# Tuning a minibinder against an archaeal exosome protein

The target is an exosome protein from unclassified Euryarchaeota, possibly a single domain of it.

Target sequence: MNKIFSILHARAYSHATEDLDKVKMAVLSTVGEADFNVTSGEGHHGNPIEIVEVAVDKEDDIIRFFERFDKKDIEALKGTLNARVDDGCNLFVKVDKQSAFKGIIKLGTGDDVISVRVKVRVFPAKPELAQSAADAFLTQLIRKKD

Starting binder: MSEKAKKIEERKQELRKEIRKVYKEIRELHESGKNSEDEDEIMKGFKELVKELEKLNDELQKLKKQE

Backbone model:
């Protein structure tokens, strides 16, 4: 009824040794959006990188992002919400970049990830309310997967 | 929005539909366990579709600046 997510931003790095189009495919697989914004930058050691970014502003598409994870990953996400929600009510999720290229959406760790930031819409904008809203959403998603 | 911008948006929707088919093809290739040689062909098609989408986005941005 009321929207719980206002916008999703996804970002992935494409290093000089990577195929940029495969990184774009990984991002598409993750969030279902192909309107990429690509900028150039430098990595940690000065190596050239490309930065692939998209934004998703339709809530149904943001919900579909969460639906792409299997049940175990949604449970893990729910169990770690306190570490993933910041003071700005942003929910952070890392997706394994290599699996995403193959169409398999899994929680990722480290640097070889697609970084996803989802704004949780709560009033007032307090992180504890954002955590509660996200928890309720993920609980319903887990039940839907049973 | 202008008639030209409407036609661009219609073509973008067609391209998005085609691009989503490519995503489904990559997933099906992985699930079947088949050789990655078909992956290269799928990625060539993806690259062409994304290039056209980026070109249309540039055209649409230019139209918005003029208005």
């Amino acid at each position: 009824m009321n929207k719980i997510f206002s916008i999703l931003h996804a970002r992935a790095y494409s290093h000089a040794t990577e195929d940029l189009d495969k990184v774009k495919m990984a991002v598409l697989s993750t969030v279902g959006e192909a309107d990429f914004n690509v900028t150039s930058g430098e990595g940690h050691h000065g190596n050239p990188i490309e930065i692939v970014e998209v934004a998703v502003d339709k809530e149904d598409d943001i919900i579909r992002f969460f639906e792409r994870f299997d049940k175990k990953d949604i449970e893990a996400l729910k169990g770690t919400l306190n570490a993933r929600v910041d003071d700005g009510c942003n929910l952070f999720v890392k997706v394994d970049k290599q699996s995403a290229f193959k169409g398999i959406i899994k929680l990722g760790t480290g640097d070889d990830v697609i970084s996803v930031r989802v704004k949780v819409r709560v009033f007032p904008a307090k992180p504890e309310l954002a955590q509660s809203a996200a928890d309720a959403f993920l609980t319903q998603l887990i039940r839907k997967k049973d | 929005m202008s008639e030209k911008a409407k036609k661009i948006e219609e073509r973008k929707q067609e391209l998005r539909k085609e691009i989503r088919k490519v995503y489904k093809e990559i997933r099906e290739l992985h699930e079947s366990g088949k050789n990655s040689e078909d992956e290269d062909e799928i990625m060539k098609g993806f690259k062409e579709l994304v290039k056209e989408l980026e070109k249309l986005n540039d055209e649409l941005q230019k139209l918005k600046k003029q208005e």

All structures and outcomes here are computed predictions, not experimental measurements.

## 1. H30Y

H30Y is predicted to bind about as well as the starting design, which remains the incumbent. His30, in the binder's first helix, rests against the target's Lys102. The larger tyrosine ring also reaches Phe101, and binder Arg20 gains a hydrogen bond to the backbone of target Gly32, but these additions bring no clear benefit.

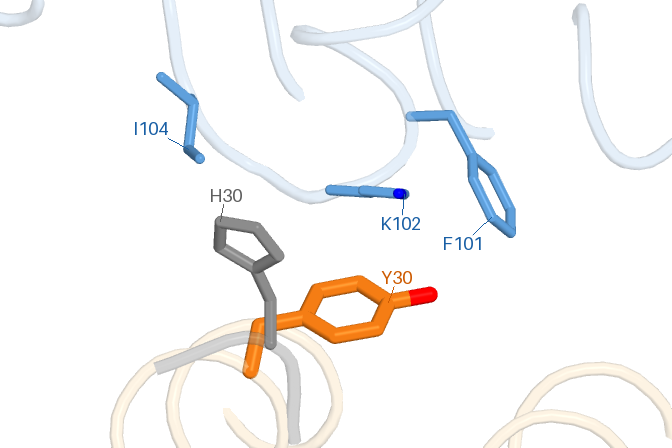
H30Y beside target Phe101, Lys102 and Ile104, with the old side chain gray, the new one orange and target residues blue. Throughout, dashed lines are the polar contacts of just the one model drawn; a bond that most other predictions lack is treated as absent in the text.

## 2. M43R

M43R is strongly unfavorable for predicted binding. Met43, in the binder's second helix, nestles among the target's Asp21, Lys22, Met25 and Phe101. With arginine, the complex cannot be modelled reliably. A flexible, nonpolar side chain probably suits this partly greasy site, where a charged group would be costly to bury.

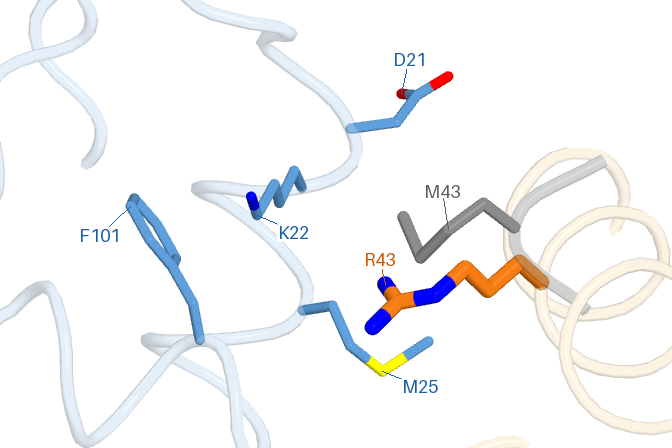
M43R among target Asp21, Lys22, Met25 and Phe101.

## 3. E39G

Predicted affinity falls after E39G. Glu39, in the binder's second helix, forms a salt bridge with target Lys22 and touches Phe101. Glycine has no side chain for either job and tends to loosen helices. Either effect could matter, and the variant's placement is too uncertain to tell them apart.

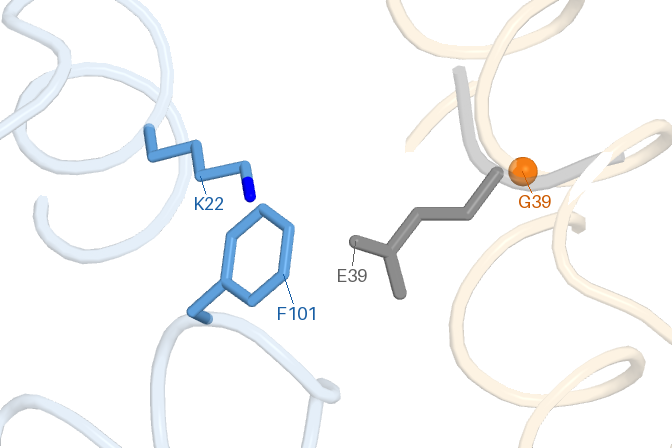
E39G with target Lys22 and Phe101.

## 4. E52K

Introducing E52K improves predicted binding, and this variant becomes the incumbent. Neither glutamate nor lysine at this second-helix position keeps a steady contact with the target, so the effect appears indirect.

Elsewhere, binder Tyr23 gains contact with target Met25 and Leu28, and binder Phe46 with Asp21. The binder loses its salt bridges from Arg16 to Asp35 and from Lys47 to Asp21, along with Ile19's contact with Leu28. The charge reversal may shift how the helices sit, but this mixed exchange does not explain the gain.

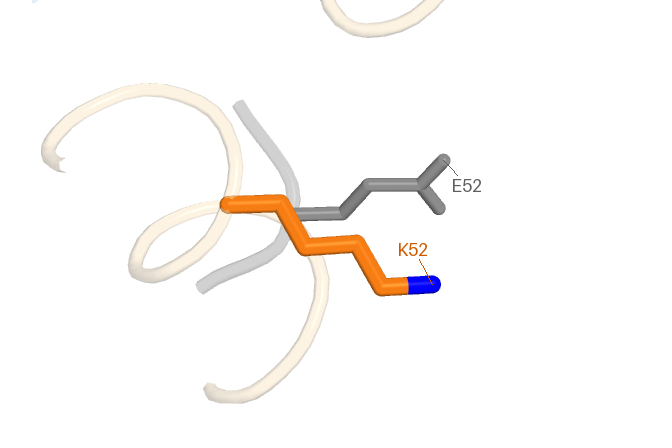
E52K, with no target residue near enough to draw.

## 5. H30Y

With H30Y added to the Lys52 incumbent, predicted recognition of the target is poorer. Here binder His30 touches target Phe101, while tyrosine touches both Phe101 and Lys102. The binder's Arg16 and Lys47 salt bridges return, and its Phe46 loses contact with target Asp21. The bulkier ring may nudge the binder out of its preferred position.

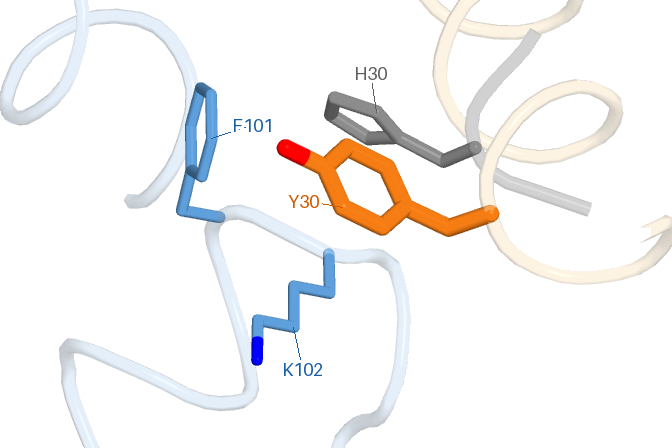
H30Y next to target Phe101 and Lys102.

## 6. K12N

K12N sharply worsens predicted affinity. Lys12, in the binder's first helix, forms a salt bridge with Asp35 in a target loop. Asparagine is shorter and neutral, so it cannot supply that charge pairing. This plausibly contributes to the loss, though the model finds no dependable arrangement to inspect.

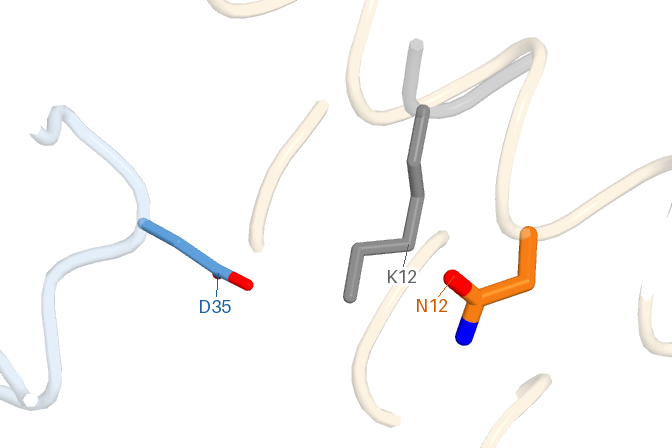
K12N laid onto the incumbent's pose, with target Asp35.

## 7. L53E

Against the incumbent, L53E is predicted to bind far worse. Leu53, in the binder's second helix, lies against target Asp35, and the glutamate variant has no trustworthy docked position. The change replaces a nonpolar surface with a negative charge beside an acidic residue, so repulsion and lost packing are both reasonable suspects.

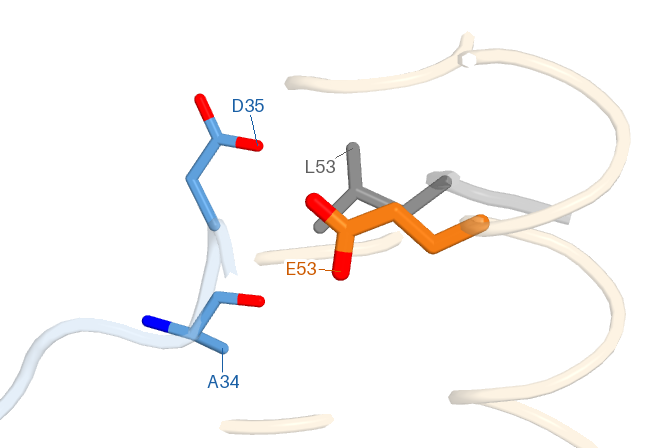
L53E near target Ala34 and Asp35.

## 8. N57V

The prediction for N57V is strongly unfavorable. Asn57, further along the binder's second helix, hydrogen-bonds to the same target Asp35. Valine's side chain cannot make that bond, and its branching close to the backbone is a poor match for a helix. The modelled complex becomes unreliable, suggesting that a polar partner for Asp35 matters here.

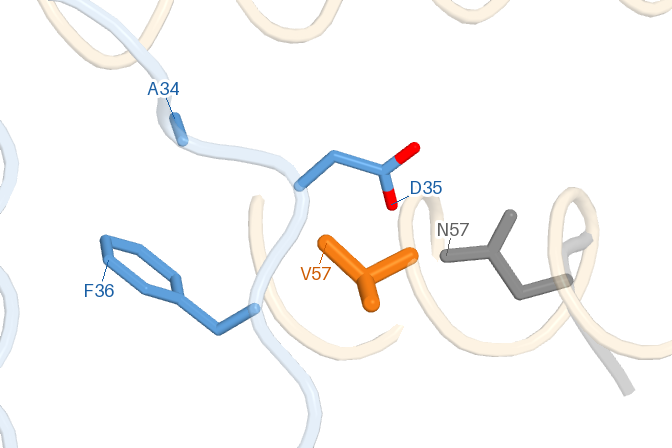
N57V laid onto the incumbent's pose, with target Ala34, Asp35 and Phe36.

## 9. K47I

Predicted affinity drops steeply after K47I, and the binder's placement becomes uncertain. In the incumbent, binder Lys47 leans against target Asp21 without a steady salt bridge. A long, positive side chain may still complement that acidic spot in a way that short, branched isoleucine cannot.

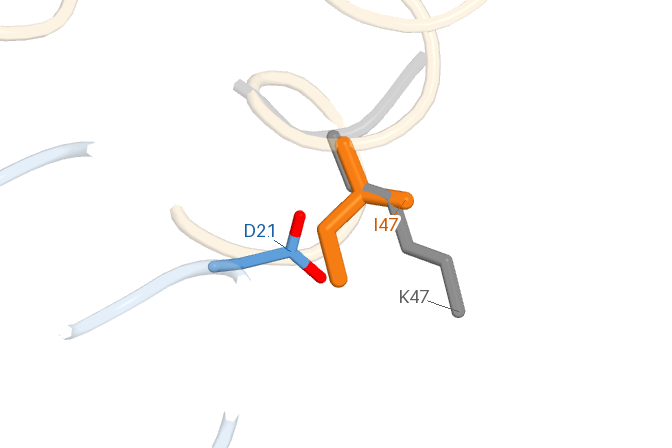
K47I laid onto the incumbent's pose, with target Asp21.

## 10. L53Y

Introducing L53Y severely impairs predicted binding. Binder Leu53 fits against target Asp35, whereas tyrosine yields no credible complex. Because tyrosine is uncharged, repulsion cannot explain both this result and L53E. More likely, the position needs leucine's moderate size and wholly nonpolar side chain.

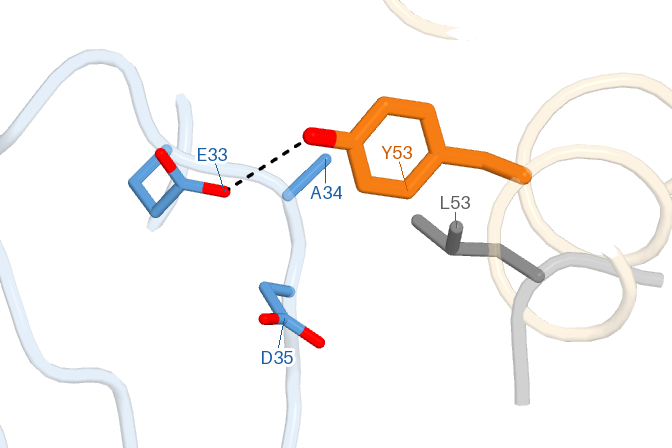
L53Y near target Glu33, Ala34 and Asp35.

## 11. E39R

In the E39R variant, predicted recognition is far poorer than in the incumbent. The change removes binder Glu39's salt bridge partner for target Lys22 and puts a like charge in its place, and the model cannot settle on a binding mode. Together with the milder loss for glycine on the starting design, this suggests that removing the acid hurts and reversing its charge hurts more.

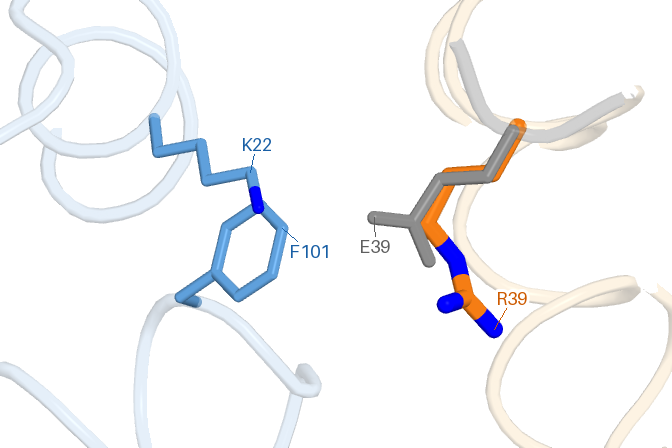
E39R laid onto the incumbent's pose, with target Lys22 and Phe101.

## 12. M43R

M43R, now on the Lys52 background, again greatly worsens predicted affinity. Binder Met43 still sits among target Asp21, Lys22, Met25 and Phe101, and arginine again leaves the docking unresolved. Any attraction to Asp21 seems insufficient to offset a positive charge beside Lys22 and the hydrophobic residues.

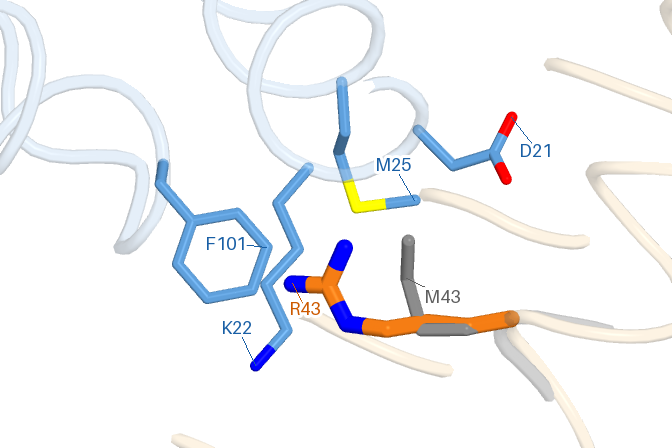
M43R laid onto the incumbent's pose, with target Asp21, Lys22, Met25 and Phe101.

## 13. K12L

K12L is predicted to bind worse than the incumbent. Binder Lys12's salt bridge to target Asp35 disappears, and leucine makes no lasting target contact. The binder regains the Arg16 bridge to Asp35, the Lys47 bridge to Asp21 and Ile19's contact with Leu28, while Phe46 loses Asp21. Arg16 apparently cannot make up for the missing lysine.

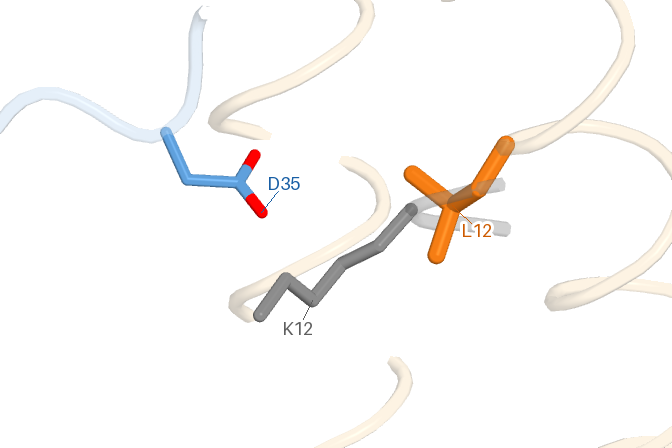
K12L with target Asp35.

## 14. M43K

M43K is highly unfavorable in the prediction. Methionine's contacts with target Asp21, Lys22, Met25 and Phe101 give way to a complex that cannot be placed with confidence. Lysine is unbranched and close to methionine in size, so the positive charge it shares with arginine is a likelier problem than bulk.

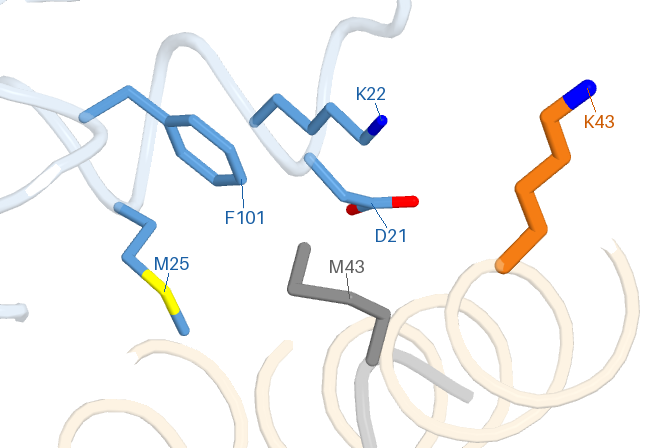
M43K laid onto the incumbent's pose, with target Asp21, Lys22, Met25 and Phe101.

## 15. K12I

Predicted affinity is reduced after K12I. Isoleucine gives up the salt bridge to target Asp35 and finds no steady partner. Binder Ile19 regains Leu28, Leu53 touches Ala34 and Lys47 bridges to Asp21, but binder Tyr23 loses Met25 and Phe46 loses Asp21.

Asparagine, leucine and isoleucine all fall short of lysine, which points to a need for its charge and reach. The contacts do not show why asparagine fares worst.

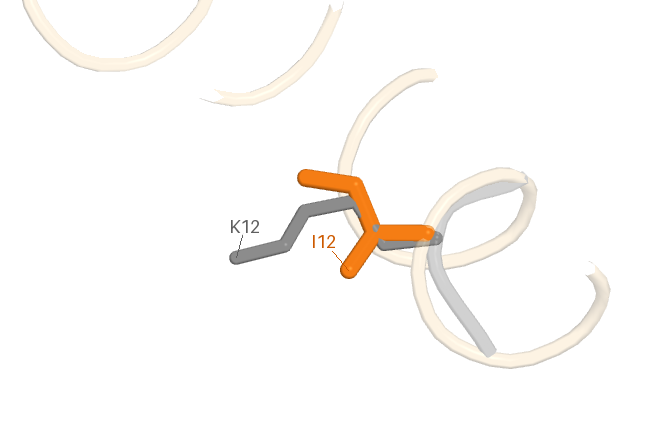
K12I with the old binder laid onto the new pose and no target residue near enough to draw.

## 16. V50T

Introducing V50T improves predicted binding, so the new incumbent carries Thr50 along with Lys52. Val50, in the binder's second helix, touches target Lys24 and Phe36, while threonine keeps only Phe36. Swapping a methyl group for a hydroxyl preserves the shape and may suit the charged surroundings. No new hydrogen bond to the target appears, however, so the contacts leave the gain unexplained.

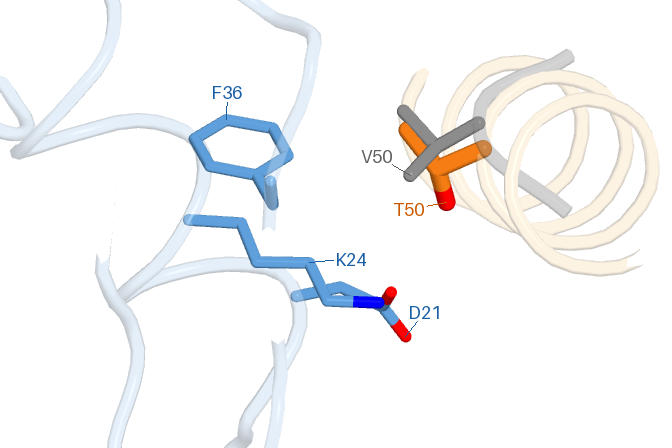
V50T with target Asp21, Lys24 and Phe36.

## 17. I26L

In the I26L variant, predicted recognition is far better than in the incumbent, and the change is carried forward. Ile26, in the binder's first helix, touches target Met25. Leucine keeps that contact and also reaches Phe101. Branching one carbon further from the backbone probably lets it fill this hydrophobic patch better, and it also suits a helix. The gain comes despite the loss of hydrogen bonds from binder Tyr23 to target Ser29 and from binder Arg27 to the backbone of target Lys102.

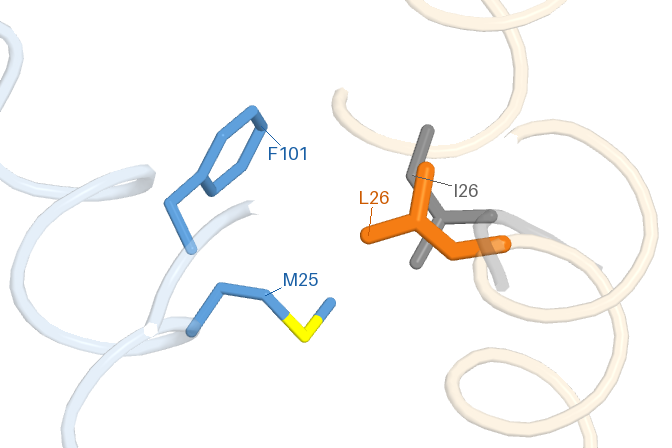
I26L against target Met25 and Phe101.

## 18. H30Y

H30Y on the Leu26 incumbent greatly worsens predicted affinity. Histidine and tyrosine both touch target Phe101 and Lys102, but binder Arg27 loses its hydrogen bond to target Ser29. With Leu26 now against Phe101, there may be less room for a larger ring. The same change has been neutral, harmful and very harmful in the predictions, so its effect depends on the rest of the binder.

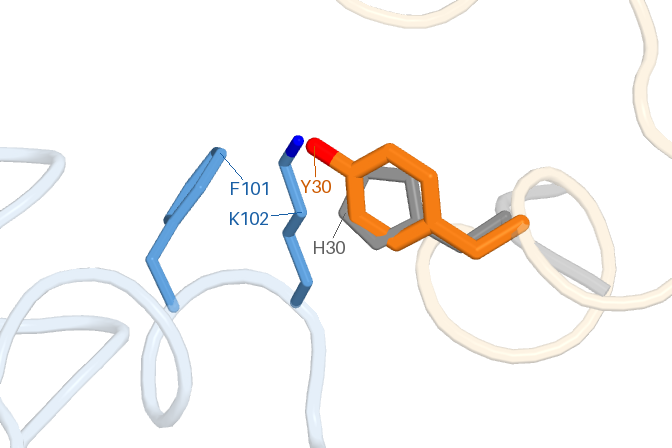
H30Y beside target Phe101 and Lys102.

## What this target wants from a binder

The best design combines E52K, V50T and I26L. It has a confidently modelled interface and is predicted to bind far better than the starting design.

Final binder: MSEKAKKIEERKQELRKEIRKVYKELRELHESGKNSEDEDEIMKGFKELTKKLEKLNDELQKLKKQE

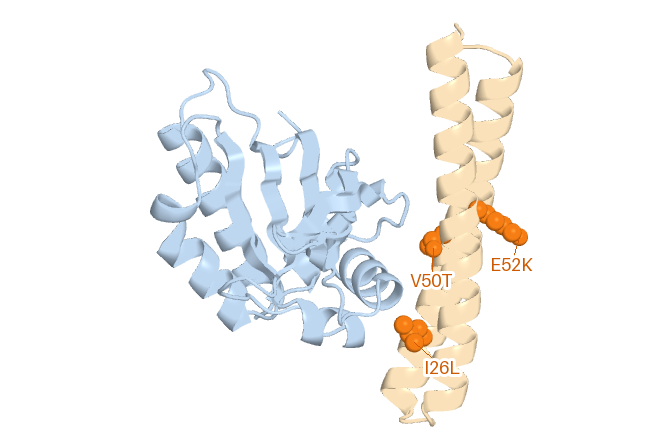
The final complex, with the target pale blue, the binder pale orange and the changed side chains as orange spheres.

The predictions favor close nonpolar packing around the target's Met25 and Phe101, supplied by binder Leu26 and Met43. Binder Tyr23 and Phe46 extend this surface toward target Leu28 and Phe36, though neither is varied here. At its edge, position 30 is best left as histidine.

Around that core, the predictions favor complementary charges and hydrogen bonds. Binder Glu39 pairs with target Lys22, Lys47 lies by Asp21, and the untested Glu54 pairs with Lys24. Target Asp35 is served by binder Lys12's positive charge, Asn57's amide and Leu53's nonpolar surface. Small, polar Thr50 and the noncontacting Lys52 are also preferred, for less clear reasons.

The changes to avoid, by these predictions, are a positive charge at binder position 39 or 43, glycine at 39, neutral replacements for Lys12, branched hydrophobic residues at 47 or 57, glutamate or tyrosine at 53, and tyrosine at 30.